Residue replacements in a nanobody against a DUF4351 domain-containing protein

Target, a DUF4351 domain-containing protein from Candidatus Scybalocola faecigallinarum (possibly one domain of it): MLLELMLKDERQEGLLAGRREDIFQLLEMCGEIPEDIRSKINAQTDENVLKKWHIAAAKASSVDEFRDHMQ

Starting nanobody: QVQLQESGGGLVQPGGSLRLSCAASGSIFSITKAGWYRQAPGKQREQVATIASNGSTKYADSVKGRFTISRDNAKNTVYLQMNSLKPEDTAVYYCNALVYDSDGDYHLSWGQGTQVTVSS

Predicted complex (target, then binder):
């Protein structure tokens, strides 16, 4: 039981970290990432929110446009 | 599925020019974002130039006025025109592109890299 919880936590953190890195890469194509945005992305643990932000980053032509979709 | 292939690298003298190409292959609808990055031996990879979905471009200060990124969606290709090359531009150049495929999916992919060497 404890080992299963530890392995599940590691898989979840790996998925979240990968999603965050993709978001950062996509935003860096648009411009400098403000620290408040970077902190919000690093603090987000809801996979569904990170999925929505990933799509928003893919579509955005500027960091300001992305910020408008960050809700 | 989506593959990126860089070409156009080589050995050039200071002051010379090269044009890099990054061709996307597969079932591709468009390239939406792209960037050129470079990595010299023993250094971190750095962003050189980017082009956003709306066509806006951004350049590293070290290449402004010398390099130009462009995109040709009819050919699914991104270009980097490099003029007035300097020895400090020596690096492996990589393209990274967000591709919208014909199935409606986005793919963020890296090319394999092409060597640019500026030396007299």
């Amino acid at each position: 039981m404890l080992l299963e919880l530890m392995l599940k936590d590691e898989r979840q953190e790996g998925l979240l970290a990968g999603r965050r890195e993709d978001i950062f890469q996509l935003l860096e194509m648009c411009g400098e990432i403000p620290e408040d945005i970077r902190s919000k992305i690093n603090a987000q643990t809801d996979e569904n929110v990170l999925k929505k932000w990933h799509i928003a980053a893919a579509k955005a032509s500027s960091v300001d446009e992305f910020r408008d979709h960050m809700q | 599925q989506v593959q990126l292939q860089e070409s156009g690298g080589g050995l050039v003298q200071p002051g010379g020019s090269l044009r890099l190409s990054c061709a996307a292959s597969g079932s591709i609808f468009s390239i939406t974002k792209a960037g050129w990055y470079r990595q010299a031996p023993g250094k971190q990879r750095e962003q050189v130039a980017t082009i956003a979905s709306n066509g806006s471009t951004k350049y590293a200060d070290s290449v402004k006025g010398r390099f130009t990124i462009s995109r040709d969606n009819a050919k699914n290709t991104v270009y980097l025109q490099m003029n007035s090359l300097k020895p400090e531009d020596t690096a492996v150049y990589y393209c990274n592109a967000l591709v919208y495929d014909s199935d409606g999916d986005y793919h963020l992919s890296w090319g394999q890299g092409t060597q640019v060497t500026v030396s007299s």

The site lay on the target's helical residues Q25, L26, E28, M29, C30, H54, I55, A57, A58 and K59, together with loop residues G31, A60 and S61. Residues were numbered sequentially along each chain, not by an antibody scheme, and every replacement was in the nanobody. All structures and effects on binding were computed, and none was measured. The starting nanobody could not be placed reliably on the target.

The first design combined T50M, S53V and K58L in CDR2 and was predicted to be harmless but no improvement. All three made the loop more hydrophobic, yet the nanobody still had no definite placement, so there were no contacts to compare. The starting sequence was retained.

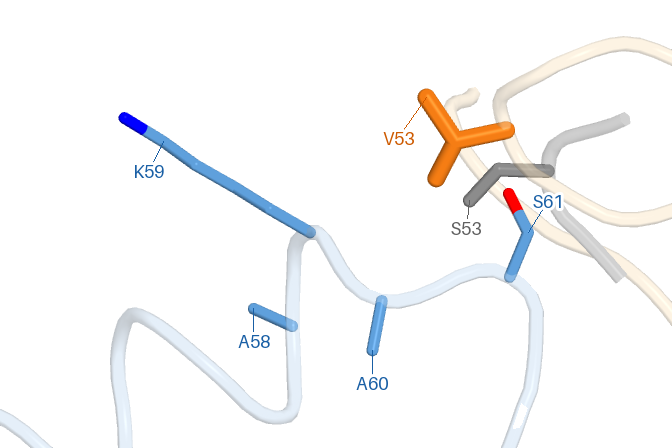
S53V near target A58, K59, A60 and S61, with the old side chain gray, the new one orange and target residues blue. Each close-up shows one of several predicted models, with close polar atoms joined by dashes; the description keeps to bonds found in a majority of the models.

A52G and S53W in CDR2, with Y106K in CDR3, were expected to hurt. The set removed a methyl group, added a bulky ring and traded an aromatic side chain for a positive one. Neither version docked convincingly, leaving the cause unknown, and the replacements were dropped.

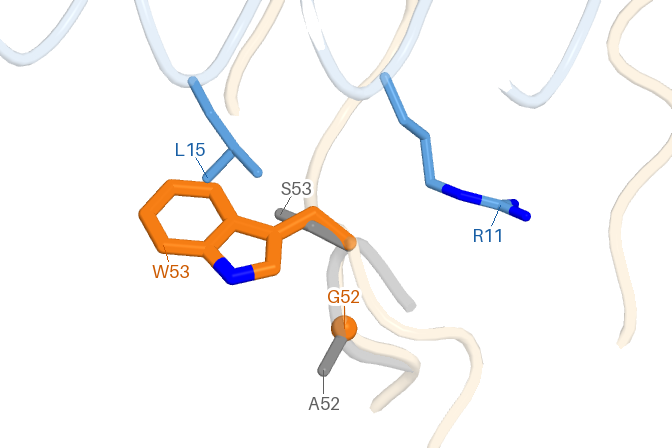
S53W and A52G with target R11 and L15, the old binder laid onto the new pose.

A52F, S53G and N54D, all in CDR2, were predicted to be helpful. A defined complex now appeared, with the F52 ring against target M29, C30 and S61. G53 made no lasting contact, and D54 only grazed S61. An aromatic ring suits the nonpolar side chains of methionine and cysteine and may have anchored the loop, although the gain belonged to the three replacements together. This became the best design so far.

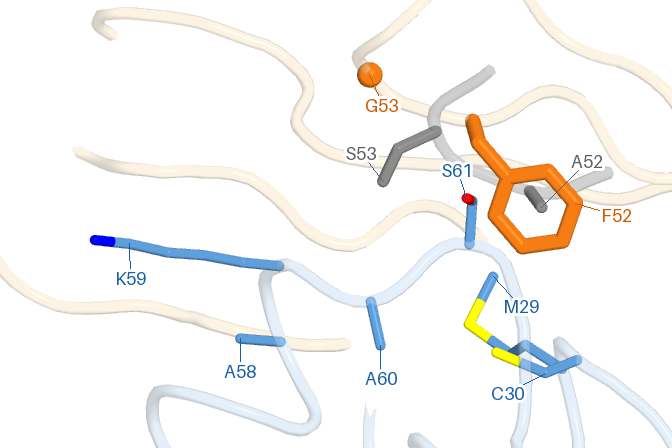
A52F and S53G with target M29, C30, A58, K59, A60 and S61.

T32L and G35Q in CDR1, together with F52K, were expected to hurt badly. T32 had lightly touched target A58, G35 had brushed M29, and F52 had covered M29, C30 and S61. Afterward the complex was no longer well defined. A charged lysine was probably a poor substitute for the ring, but the larger CDR1 side chains could also have crowded the interface. None was kept.

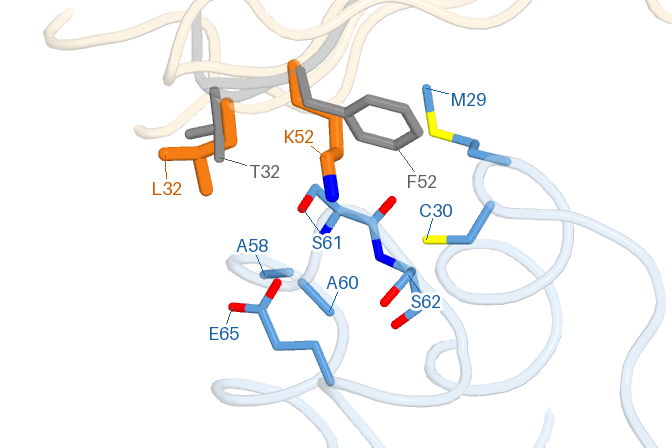
F52K and T32L with target M29, C30, A58, A60, S61, S62 and E65, the variant laid onto the earlier design's pose.

The CDR3 pair L98Y and L108D was predicted to be harmful and was discarded. L98 had rested against target L26 and A58, and L108 against Q25, whereas the variant had no dependable placement. Tyrosine may have been too large for the first spot, or aspartate too short and polar for the second.

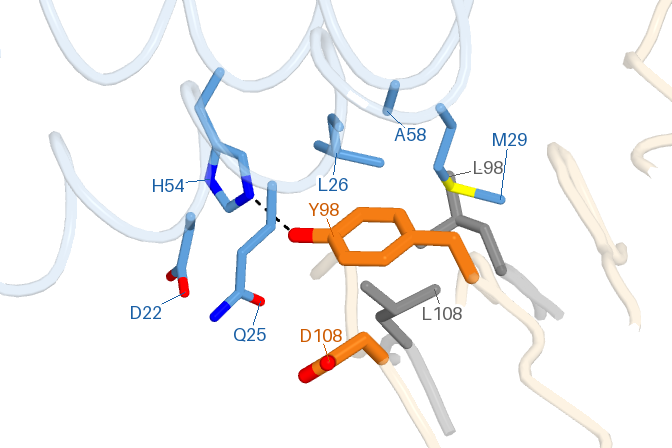
L98Y and L108D with target D22, Q25, L26, M29, H54 and A58.

Next came D54N in CDR2 with N96D and L108I in CDR3, a combination expected to hurt. The original residues had made glancing contacts with target S61 and M29 and a fuller one with Q25, respectively. The new docking was uncertain. A negative charge beside methionine or the altered branching at 108 could have been responsible, and the set was left behind.

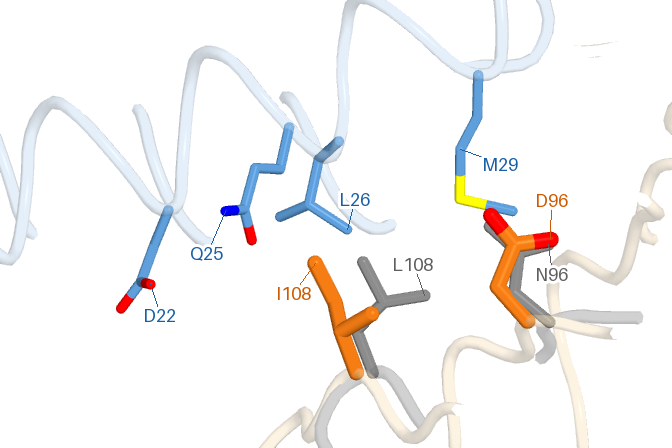
L108I and N96D with target D22, Q25, L26 and M29.

T50Y alone, in CDR2, was predicted to be very harmful. The small threonine had just reached target M29, and with tyrosine the nanobody lost its settled position. The light contact may have marked a tight space with no room for a ring. T50 stayed.

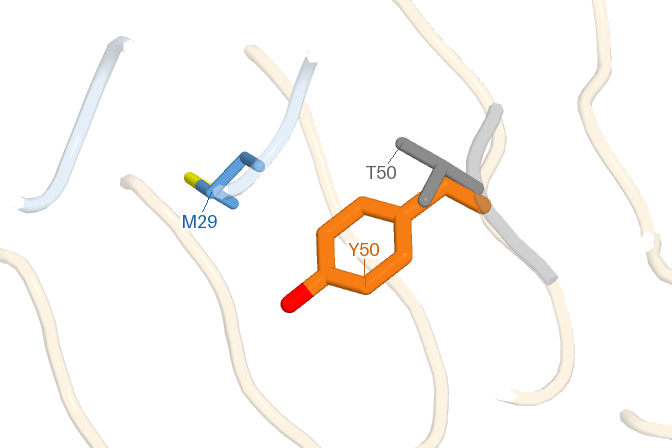
T50Y beside target M29.

D54N on its own was predicted to be harmless, with no clear gain. Asparagine formed a hydrogen bond to target S61, which aspartate had only grazed. The negative charge therefore seemed dispensable, and the earlier setback involving D54N more likely came from N96D, L108I or their combination. The best design so far kept D54.

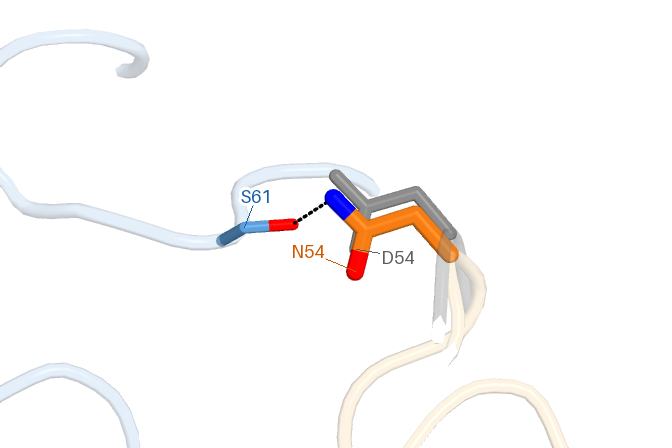
D54N beside target S61.

L108F was expected to hurt. Leucine had lain along target Q25, but phenylalanine left no trustworthy arrangement of the two proteins. Both are hydrophobic, so the size or shape of the side chain probably mattered. Leucine was retained.

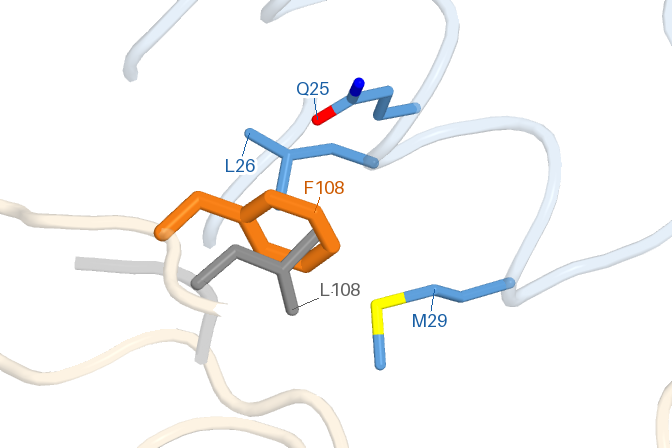
L108F with target Q25, L26 and M29.

For F52Y, the predicted effect was strongly harmful. Adding only a hydroxyl to the ring that sat against target M29, C30 and S61 made the whole placement unreliable. The hydroxyl may have clashed or been buried without a partner. Together with the lysine variant, this suggested a preference for a nonpolar group here, and F52 remained.

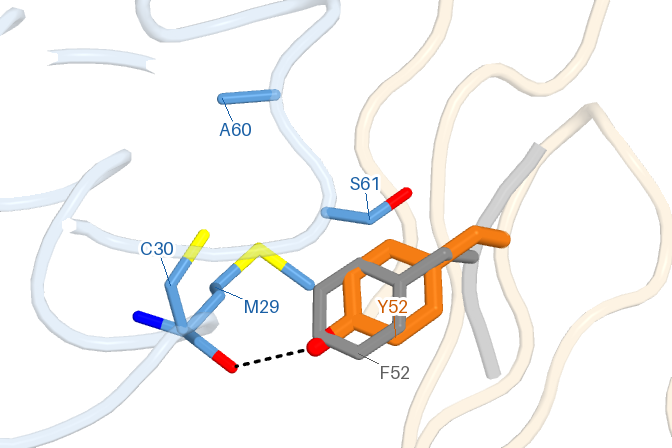
F52Y with target M29, C30, A60 and S61.

A34R in CDR1, with N96Y and Y106W in CDR3, was predicted to be harmful. A34 and N96 had both bordered target M29, and Y106 had leaned on A58. With all three enlarged, no clear complex emerged. Crowding was plausible but could not be traced to one position, and the design was set aside.

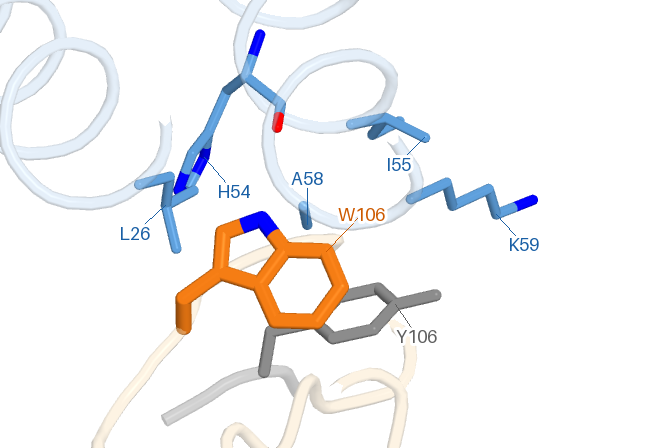
Y106W with target L26, H54, I55, A58 and K59.

L108E was expected to hurt severely and was not kept. Leucine's contact with target Q25 gave way to an uncertain docking, even though glutamate can in principle hydrogen-bond to glutamine. Every design that altered this position had fared worse, whether the new residue was acidic or hydrophobic, suggesting that leucine's particular nonpolar shape suited it.

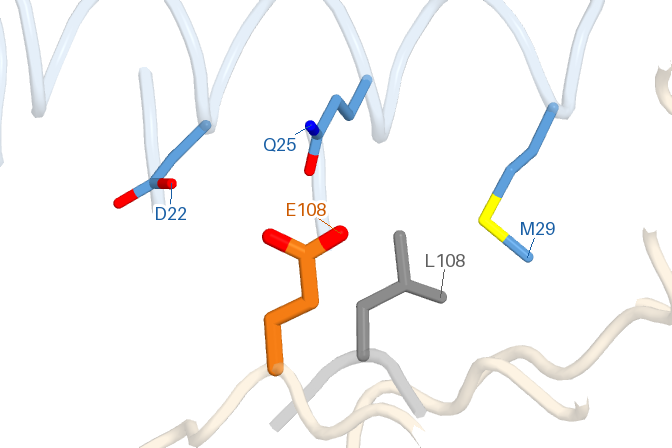
L108E with target D22, Q25 and M29.

K33R, in CDR1, was predicted to be very helpful. Lysine had donated hydrogen bonds to the backbone of target L26, A57 and A60 while lying against M29 and A58. Arginine preserved those bonds and the M29 contact, and engaged A58 through a backbone hydrogen bond instead of packing. Its broad guanidinium group could probably serve the carbonyls around this helix end better than lysine's single amino group. This became the best design so far.

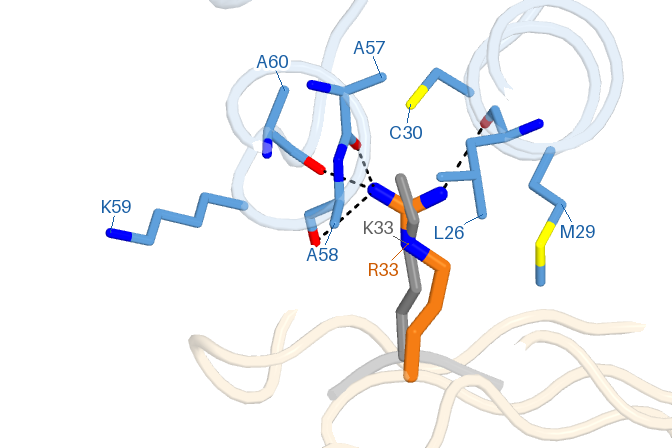
K33R with target L26, M29, C30, A57, A58, K59 and A60.

With Y106T in CDR3, the expected harm was large. The tyrosine ring had spread over target A58 and K59, whereas threonine held no consistent contact. It was probably too short to cover the alanine and the hydrocarbon part of the lysine. Y106 was kept.

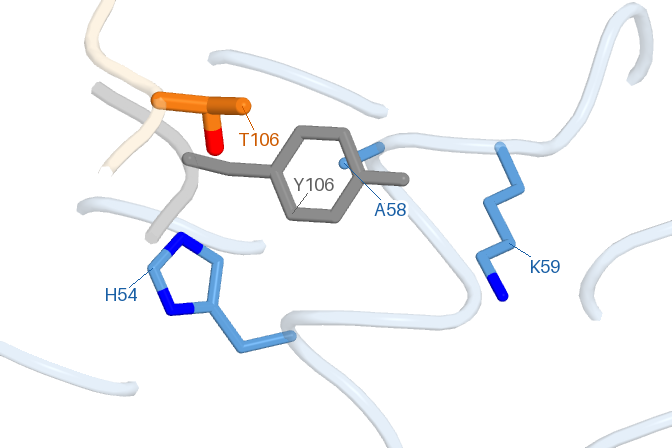
Y106T with target H54, A58 and K59.

A34I in CDR1 and D105Y in CDR3 were expected to hurt considerably. D105 had made no stable contact, while Y105 hydrogen-bonded to target R19 and lay against R19, K51 and H54. However, the nanobody shifted, and I34 lost alanine's slight touch on M29. Binder Y37 now met M29, and Y106 gained packing and a backbone hydrogen bond with H54, but R33 lost its bonds to L26 and A57 and its contact with M29. The new contacts apparently could not repay the disruption of R33, and both replacements were dropped.

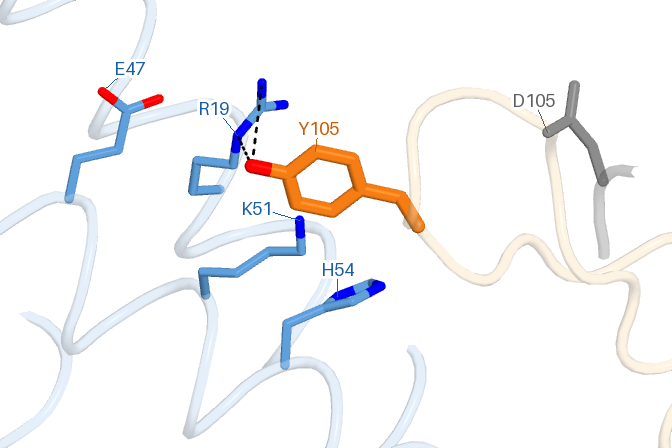
D105Y with target R19, E47, K51 and H54, the old binder laid onto the new pose.

L98V and D105N, both in CDR3, were predicted to be helpful. Valine preserved leucine's contacts with target L26 and A58, and position 105 still had no steady partner. Nearby, binder N96 settled against M29 and Y106 reached I55. The smaller valine may have let the loop sit closer, though removing the charge at 105 could also have contributed. Both replacements were carried forward.

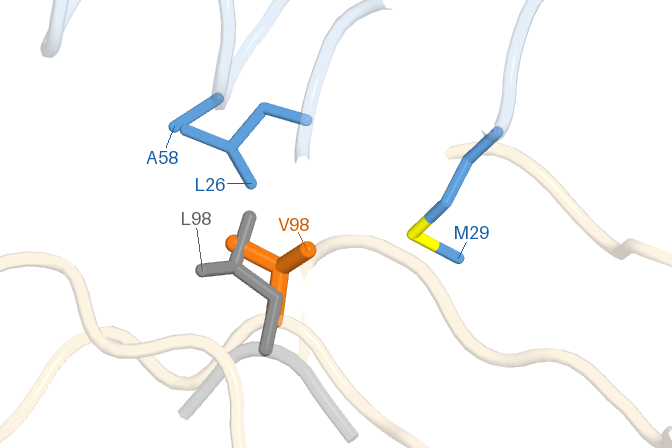
L98V with target L26, M29 and A58.

That design was the best overall, carrying K33R, A52F, S53G, N54D, L98V and D105N. Its predicted binding was far better than that of the start, although the modelled interface was only moderately certain.

Final nanobody: QVQLQESGGGLVQPGGSLRLSCAASGSIFSITRAGWYRQAPGKQREQVATIFGDGSTKYADSVKGRFTISRDNAKNTVYLQMNSLKPEDTAVYYCNAVVYDSDGNYHLSWGQGTQVTVSS

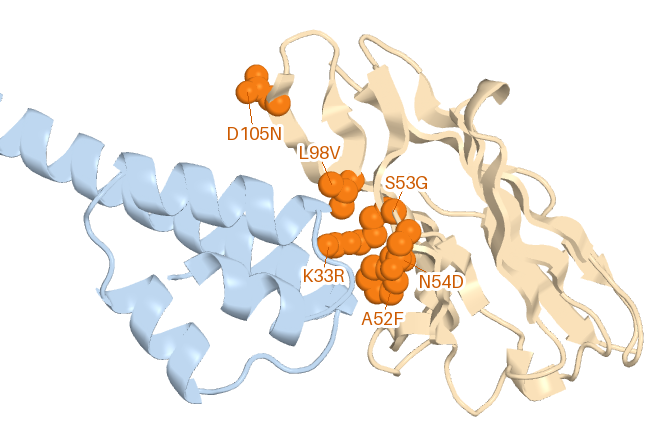
The whole final complex, with the target pale blue, the binder pale orange and side chains that differ from the start as orange spheres.

For this target, the predictions favored hydrogen bonds to exposed backbone, surrounded by closely fitted packing. Arginine was preferred at binder position 33, where in the final model it bonded to the backbone of target L26, A57 and A60 and lay against M29. Binder Q47, in the framework, and K58 added bonds to the backbone of target M29 and C30, respectively. The favored packing came from phenylalanine at 52 on C30 and S61, a compact aliphatic residue at 98 on L26 and A58, tyrosine at 106 on I55, A58 and K59, and leucine at 108 on Q25, with binder N96 against M29. Either aspartate or asparagine served at 54, beside S61.

The predictions disfavored a hydroxyl on the ring at 52, a large ring at 50, a short side chain at 106, and phenylalanine or glutamate at 108. Designs that enlarged other residues bordering target M29 also fared poorly, though only combinations were tested. New contacts elsewhere were not expected to pay off when they came at the cost of R33's hold on the target backbone.